Our target is a bacterial protein containing the N-terminal domain of a PadR transcription regulator, and the sequence we work with is: MGNLYRFIEPVVLFLLREKQGSYGYELVGELQAHALTDTRIEKGALYRTLRALEDNGHVVSNWETTGAGPARRHYQLTSSGARHLEEWAEVLDNLARSMTHFVGEIRDRGRGGTERG

Our starting design is a 73-residue minibinder: SFEERIEDLLRNTPEEEIERNAQGFLRELARARPSPAEALAVFAVIANGDLPPDTKIRILRLFHREMKGYFFQ

The two are predicted to dock like this:
């Protein structure tokens, strides 16, 4: 159930790059919208992912106050985080190429493998 | 199942040994000639696991290396 259709880490890295930083509550909403599933994303999984990324230097965060409301934690991608996102792109591209090749095998064998008499 | 085995490996293996043990597991998986669904399930467990981000990428690179013949053989 929670296997193929949820890639929290690469999506978080991607969103932080595109938005040039984001708050946790915004990431929760956007991650849910980008999930290729009908399953809710647990807030805990998001915040554990952000913590691990920060511990590894791929994300930094700071508290921001507006003077009138509660402080909000703002996350930004570091340069190592941007490189980490490119590594995710490589890994996912390798998988996609393998799947595309397999689909080609199915279709070629479906046409060619039945012509012998 | 291979999916359950990789989940257990990631949960129960010390961080310093995870990568080596994952490599051995992936070699075993490749030799078993898993279905595409089984291979994707293992990939997803690693991709979504509670692993250090850099360790996760290294293991997913190992996944590709060990499994490359799976789709072309």
């Amino acid at each position: 159930m929670g296997n193929l259709y949820r890639f929290i880490e690469p999506v978080v890295l991607f969103l932080l790059r595109e938005k040039q930083g984001s708050y946790g509550y915004e990431l929760v909403g956007e991650l849910q919208a980008h999930a290729l599933t009908d399953t809710r994303i647990e807030k805990g999984a998001l915040y554990r992912t952000l913590r691990a990324l920060e511990d590894n230097g791929h994300v930094v965060s700071n508290w921001e106050t507006t003077g009138a409301g509660p402080a909000r934690r703002h996350y930004q991608l570091t340069s190592s985080g941007a490189r980490h996102l490119e590594e995710w792109a490589e890994v996912l591209d390798n998988l996609a190429r393998s799947m595309t090749h397999f689909v080609g095998e199915i279709r070629d064998r479906g046409r060619g493998g039945t012509e012998r008499g | 199942s291979f999916e359950e085995r990789i989940e257990d490996l990631l949960r129960n293996t010390p961080e310093e040994e995870i990568e080596r043990n994952a490599q051995g597991f992936l070699r075993e998986l490749a030799r078993a000639r898993p279905s595409p669904a089984e291979a994707l399930a293992v990939f997803a467990v690693i991709a979504n696991g509670d692993l250090p981000p850099d360790t996760k990428i290294r293991i997913l690179r190992l996944f590709h290396r060990e499994m490359k013949g799976y789709f072309f053989q």

Let's look at the site. A target helix presents a long hydrophobic strip made of W88, V91, L95, M99 and F102, joined by F7 from a loop. Toward the W88 end, the target turns more polar, with E9, N56, H58, H84 and E87. The binder covers this surface with its third and fourth helices. Keep in mind that every structure and binding outcome here is a computer prediction, and none has been measured.

We begin with A47F. This alanine, in the binder's third helix, rests against the target's F7 and W88. After A47F, the binder is predicted to lose affinity relative to the starting design. The mutant cannot be placed on the target with confidence, so we can only suspect that a ring is too bulky for the space a methyl group occupies. We keep the starting design.

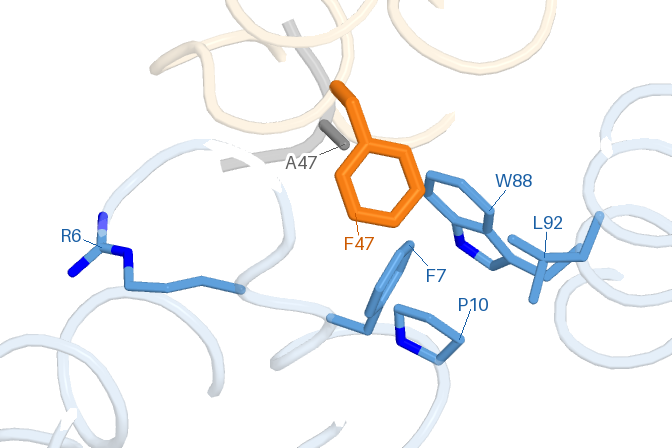
Here is A47F near target residues F7, W88 and L92, with the old side chain in gray, the new one in orange and the target's residues in blue. Throughout, dashed lines are the polar contacts of just the one model drawn; the text counts only contacts that most of the models share.

Next comes E3P/P52Y/L60F. The binder's E3, in the first helix, has no lasting contact, and its loop residue P52 grazes the target's N56. L60, in the fourth helix, lies on the target's W88 and V91. Note that these mutations weaken predicted affinity, so we drop them. No reliable binding geometry emerges. Proline might disturb the first helix, or either new ring might crowd the interface.

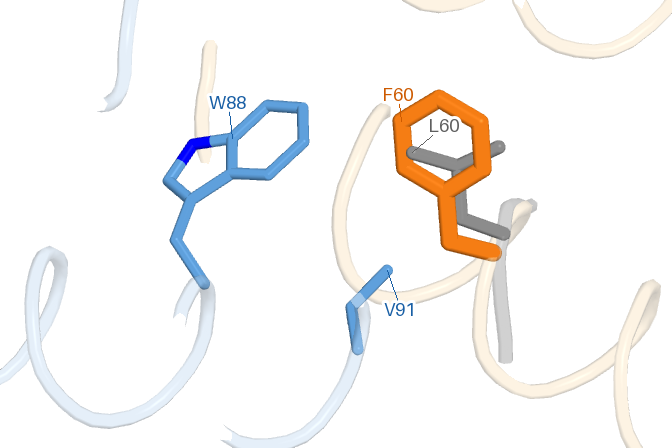
This is L60F beside the target's W88 and V91.

Now take L40F/A44F, both in the third helix. L40 sits against the target's L95 and M99, while A44 only brushes its N3. In modelled binding, this mutant outperforms the starting design and becomes the best design so far. F40 keeps the leucine's partners, and F44 reaches the target's F7, L95 and M99. The rings probably bury more of the hydrophobic strip, though we cannot divide the credit between them.

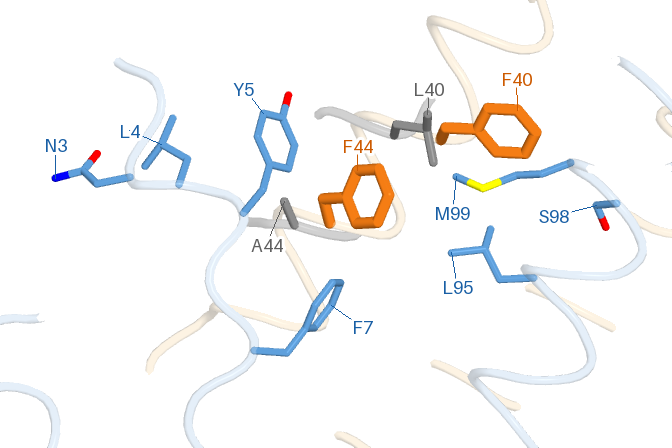
L40F and A44F appear with the target's N3, F7, L95 and M99.

What about K56F? This lysine in the fourth helix forms a salt bridge with the target's E9 and leans on its W88. After K56F, the binder is expected to show a large loss in affinity relative to the best design so far, so lysine stays. The mutant's placement is uncertain, but phenylalanine cannot pair with a carboxylate, and leaving E9 without its partner is a likely cost.

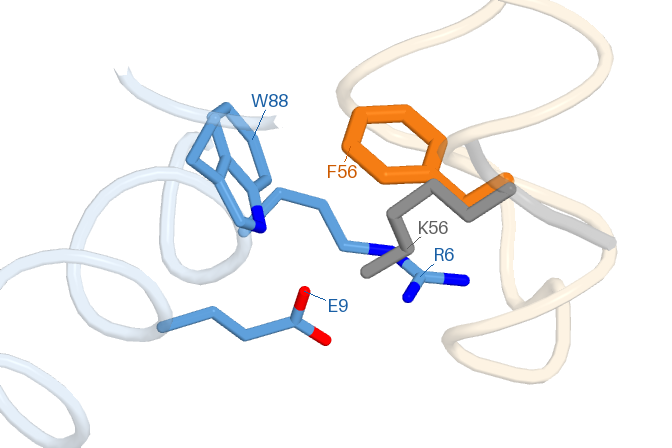
We see K56F with the target's R6, E9 and W88.

I57Y/F72E alters both ends of the fourth helix. I57 nestles among the target's H84, E87 and W88, and F72 lies along its R97, S98 and H101. Note that the pair greatly weakens computed affinity, and we keep neither mutation. There is no trustworthy complex to inspect. Tyrosine may overfill the isoleucine's niche, and glutamate gives up a broad nonpolar face.

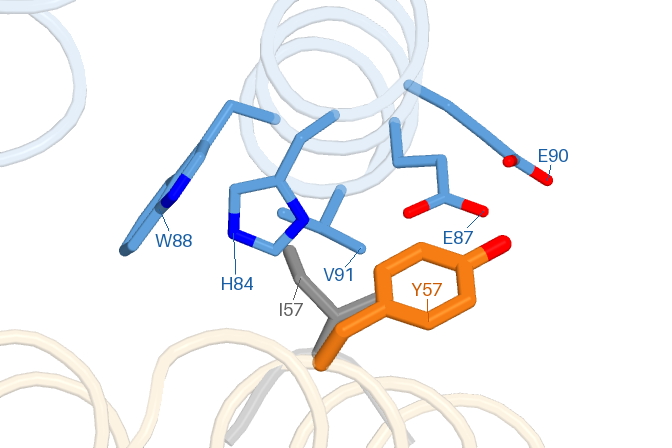
I57Y is overlaid on the earlier design's pose, among the target's H84, E87, W88 and V91.

In P52H/P53A/F72Q, the binder's P52 starts out just grazing the target's N56. P53, at the start of the fourth helix, fits among the target's E9, A52, L53, N56 and H84, and F72 again lies along the target's R97, S98 and H101. This mutant's predicted binding falls far below that of the best design so far, and we set it aside. It finds no convincing position on the target. Losing the snug proline or the aromatic ring could explain that, as could adding the histidine.

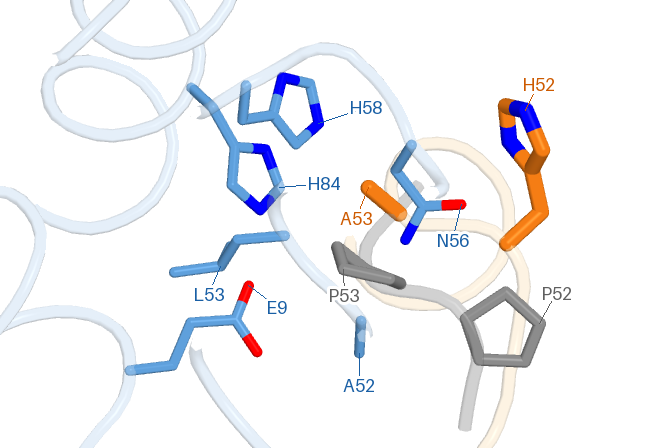
P52H and P53A are shown with the target's E9, A52, L53, N56 and H84.

We turn to P36W/P53H/D54L. P36, in the third helix, touches the target's F102, P53 occupies the niche we just saw, and D54 hydrogen-bonds to the target's H58. After these mutations, the binder shows a large predicted loss in affinity, so none is kept. Again the bound arrangement is unresolved. Larger residues may not fit where the prolines sit, and a leucine side chain cannot supply the hydrogen bond.

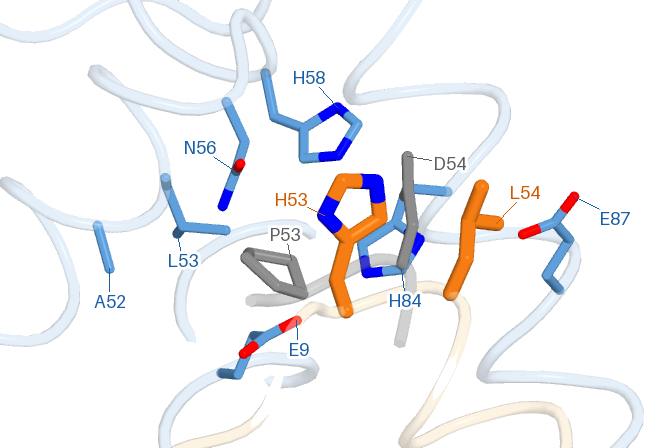
Here are P53H and D54L near the target's E9, N56, H58 and H84.

Now consider R61K in the fourth helix. The arginine lies against the target's E87 and forms salt bridges with E87 and E90. Note that R61K improves predicted affinity, and we carry it forward. Lysine keeps the bridge to E87 but not to E90, and the binder's F43 gains contact with the target's V91. Perhaps the smaller side chain lets the helices settle more closely, but the contacts do not clearly explain the gain.

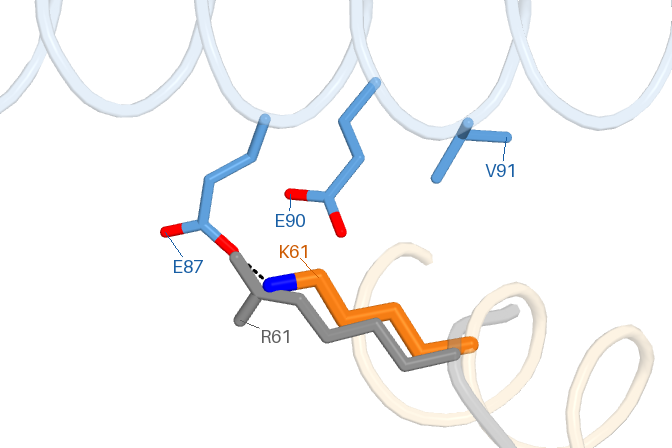
R61K is drawn with the target's E87, E90 and V91.

On that background comes A47D/N48D/F63Y. In the third helix, A47 touches the target's F7 and W88, and N48 rests on its R6. F63, in the fourth, has no regular partner on the target. This mutant's modelled binding outperforms the best design so far, and we adopt all three mutations. D47 stays against F7 and now hydrogen-bonds to its backbone, while D48 and Y63 make no lasting contact. That bond is a plausible source of the gain, though it is not tested alone. It would fit a position that accepts a compact polar group more readily than the ring we tried earlier.

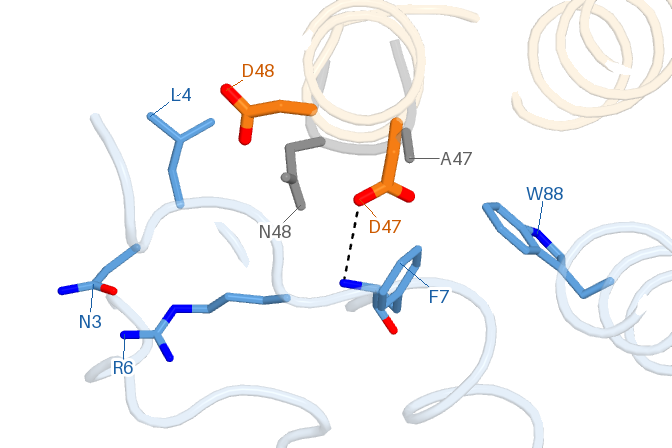
A47D and N48D appear beside the target's N3, R6, F7 and W88.

Next is F43E/F72S. F43, in the third helix, contacts the target's F7, V91 and L95, and F72 covers its R97, S98 and H101. After F43E/F72S, the binder is predicted to lose a great deal of affinity, and both phenylalanines stay. E43 touches only L95, and S72 loses steady contact altogether. A charge on the hydrophobic strip and the loss of both rings probably outweigh a new salt bridge from the binder's D48 to the target's R6.

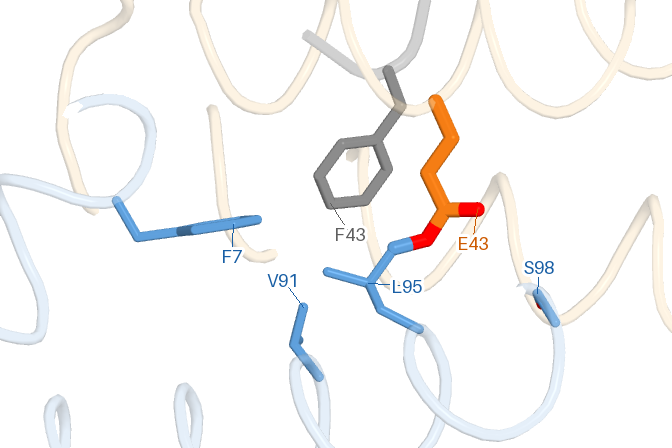
This is F43E with the target's F7, V91 and L95.

Now F44W/D48W/H64S. F44 lies on the target's F7, L95 and M99, D48 has no steady partner, and H64, in the fourth helix, touches the target's N94. Note that this combination sharply weakens expected affinity, so we discard it. W44 keeps F7 and M99 but exchanges L95 for the target's R6. W48 also meets R6, and S64 still reaches N94. Tryptophan may fit the strip less well, but these contacts hardly account for so large a drop.

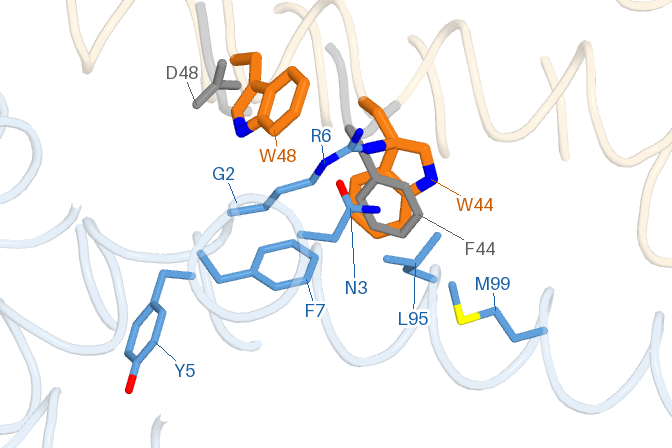
F44W and D48W are shown with the target's R6, F7, L95 and M99.

Consider A37P/G49A/K56R. Neither A37 in the third helix nor G49 in the following loop has a steady contact, and in the current model K56 only skims the target's E9 and W88. This mutant's computed binding surpasses the best design so far, and we build on it. P37 meets the target's F102, R56 forms a salt bridge with E9 and lies against W88, and A49 stays out of contact. Arginine's reach and flat, charged tip may serve both partners, which phenylalanine could not do, although the other mutations may share the credit.

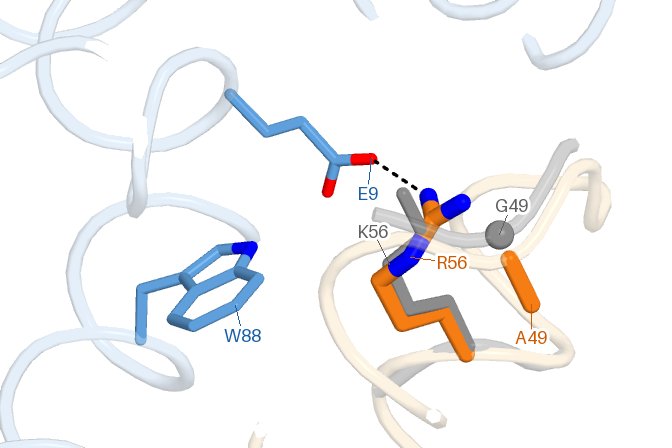
We see K56R and G49A with the target's E9 and W88.

Then we have F40L/R56K/G69D. F40 now spans the target's L95, S98, M99 and F102, and R56 engages its E9 and W88. G69, in the fourth helix, has no regular contact. After these mutations, the binder shows a large loss in modelled affinity, and we leave them behind. L40 only brushes L95 and M99, and the neighboring F44 loses M99. K56 keeps the salt bridge but gives up W88. Thinner packing at both places is a likely cause, though D69 may also matter.

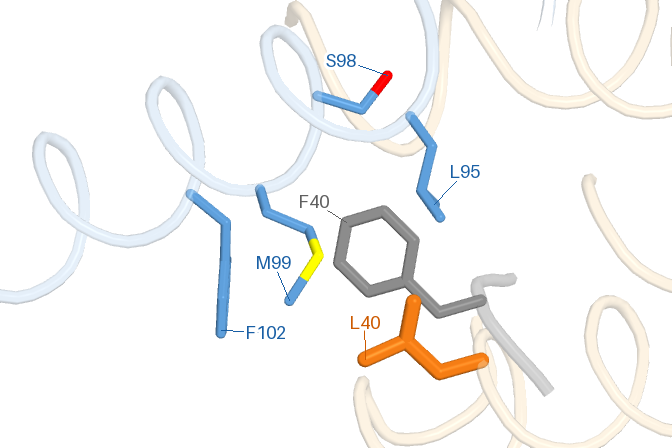
Here is F40L against the target's L95, S98, M99 and F102.

What about F40I/F72I? F40 has those same partners, and F72 rests along the target's R97, S98 and H101. Note that the isoleucines greatly weaken predicted affinity, so the design stays as it is. I40 makes no steady contact, I72 scarcely reaches H101, and the binder's F44 again loses the target's M99. Being hydrophobic seems insufficient at one or both positions, presumably because a short, branched side chain lacks a ring's reach.

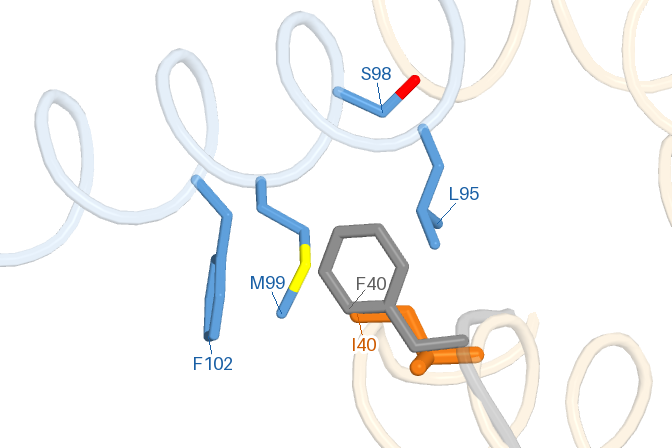
F40I is drawn among the target's L95, S98, M99 and F102.

We move to F43I/D54L. F43 touches the target's F7, V91 and L95. D54 rests on the target's N56, with a backbone hydrogen bond there, and also hydrogen-bonds to its H58. This mutant's predicted binding underperforms the best design so far by a wide margin, and it is not kept. I43 retains only L95, while L54 merely grazes the target's H58 and H84. The lost packing and hydrogen bonds apparently outweigh gains elsewhere, including a salt bridge between the binder's D48 and the target's R6.

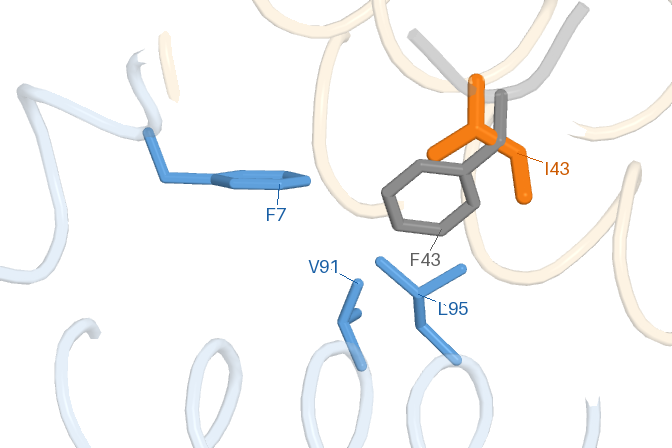
F43I appears with the target's F7, V91 and L95.

Now take F40A alone, replacing the ring that spans the target's L95, S98, M99 and F102. After F40A, the binder is expected to show a large loss in affinity, so phenylalanine stays. No dependable complex is predicted. Here we can assign the effect to position 40, and as with leucine and isoleucine, the side chain probably covers too little of the strip.

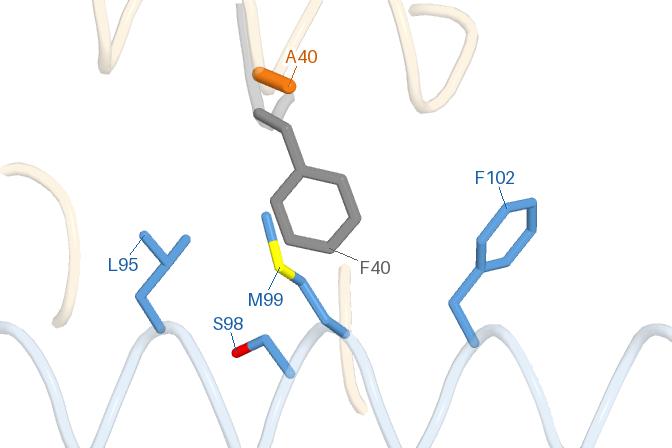
This is F40A beside the target's L95, S98, M99 and F102.

The best design overall therefore carries A37P/L40F/A44F/A47D/N48D/G49A/K56R/R61K/F63Y. It is predicted to bind far better than the starting design, with a confidently modelled interface, and its sequence is: SFEERIEDLLRNTPEEEIERNAQGFLRELARARPSPPEAFAVFFVIDDADLPPDTRIRILKLYHREMKGYFFQ

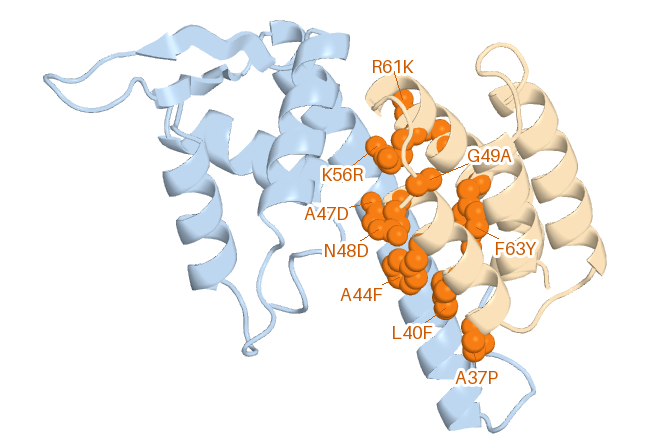
The whole final complex has the target in pale blue and the binder in pale orange, with side chains that differ from the start as orange spheres.

So what does this target want? From the binder's third helix, the predictions favor phenylalanines at 40, 43 and 44, covering the target's F7 and its strip from V91 to F102. The evidence is most direct for position 40. The favored design also has prolines at 36 and 37 against F102, and a compact aspartate at 47 beside F7.

From the fourth helix, they favor positive charges facing the target's glutamates: arginine at 56 for E9, and lysine at 61 for E87. The binder's P53 and D54 supply a close fit and hydrogen bonds around the target's N56 and H58. Its aliphatic I57 and L60 cover the target's W88 and V91, and its aromatic F71 and F72 meet the target's S98 and H101.

The predictions argue against shrinking F40 or putting phenylalanine at 47 or 56. With less certainty, because those mutations come in groups, they also discourage removing the rings at 43 and 72, replacing P53 or D54, and putting larger aromatics at 36, 44, 57 or 60.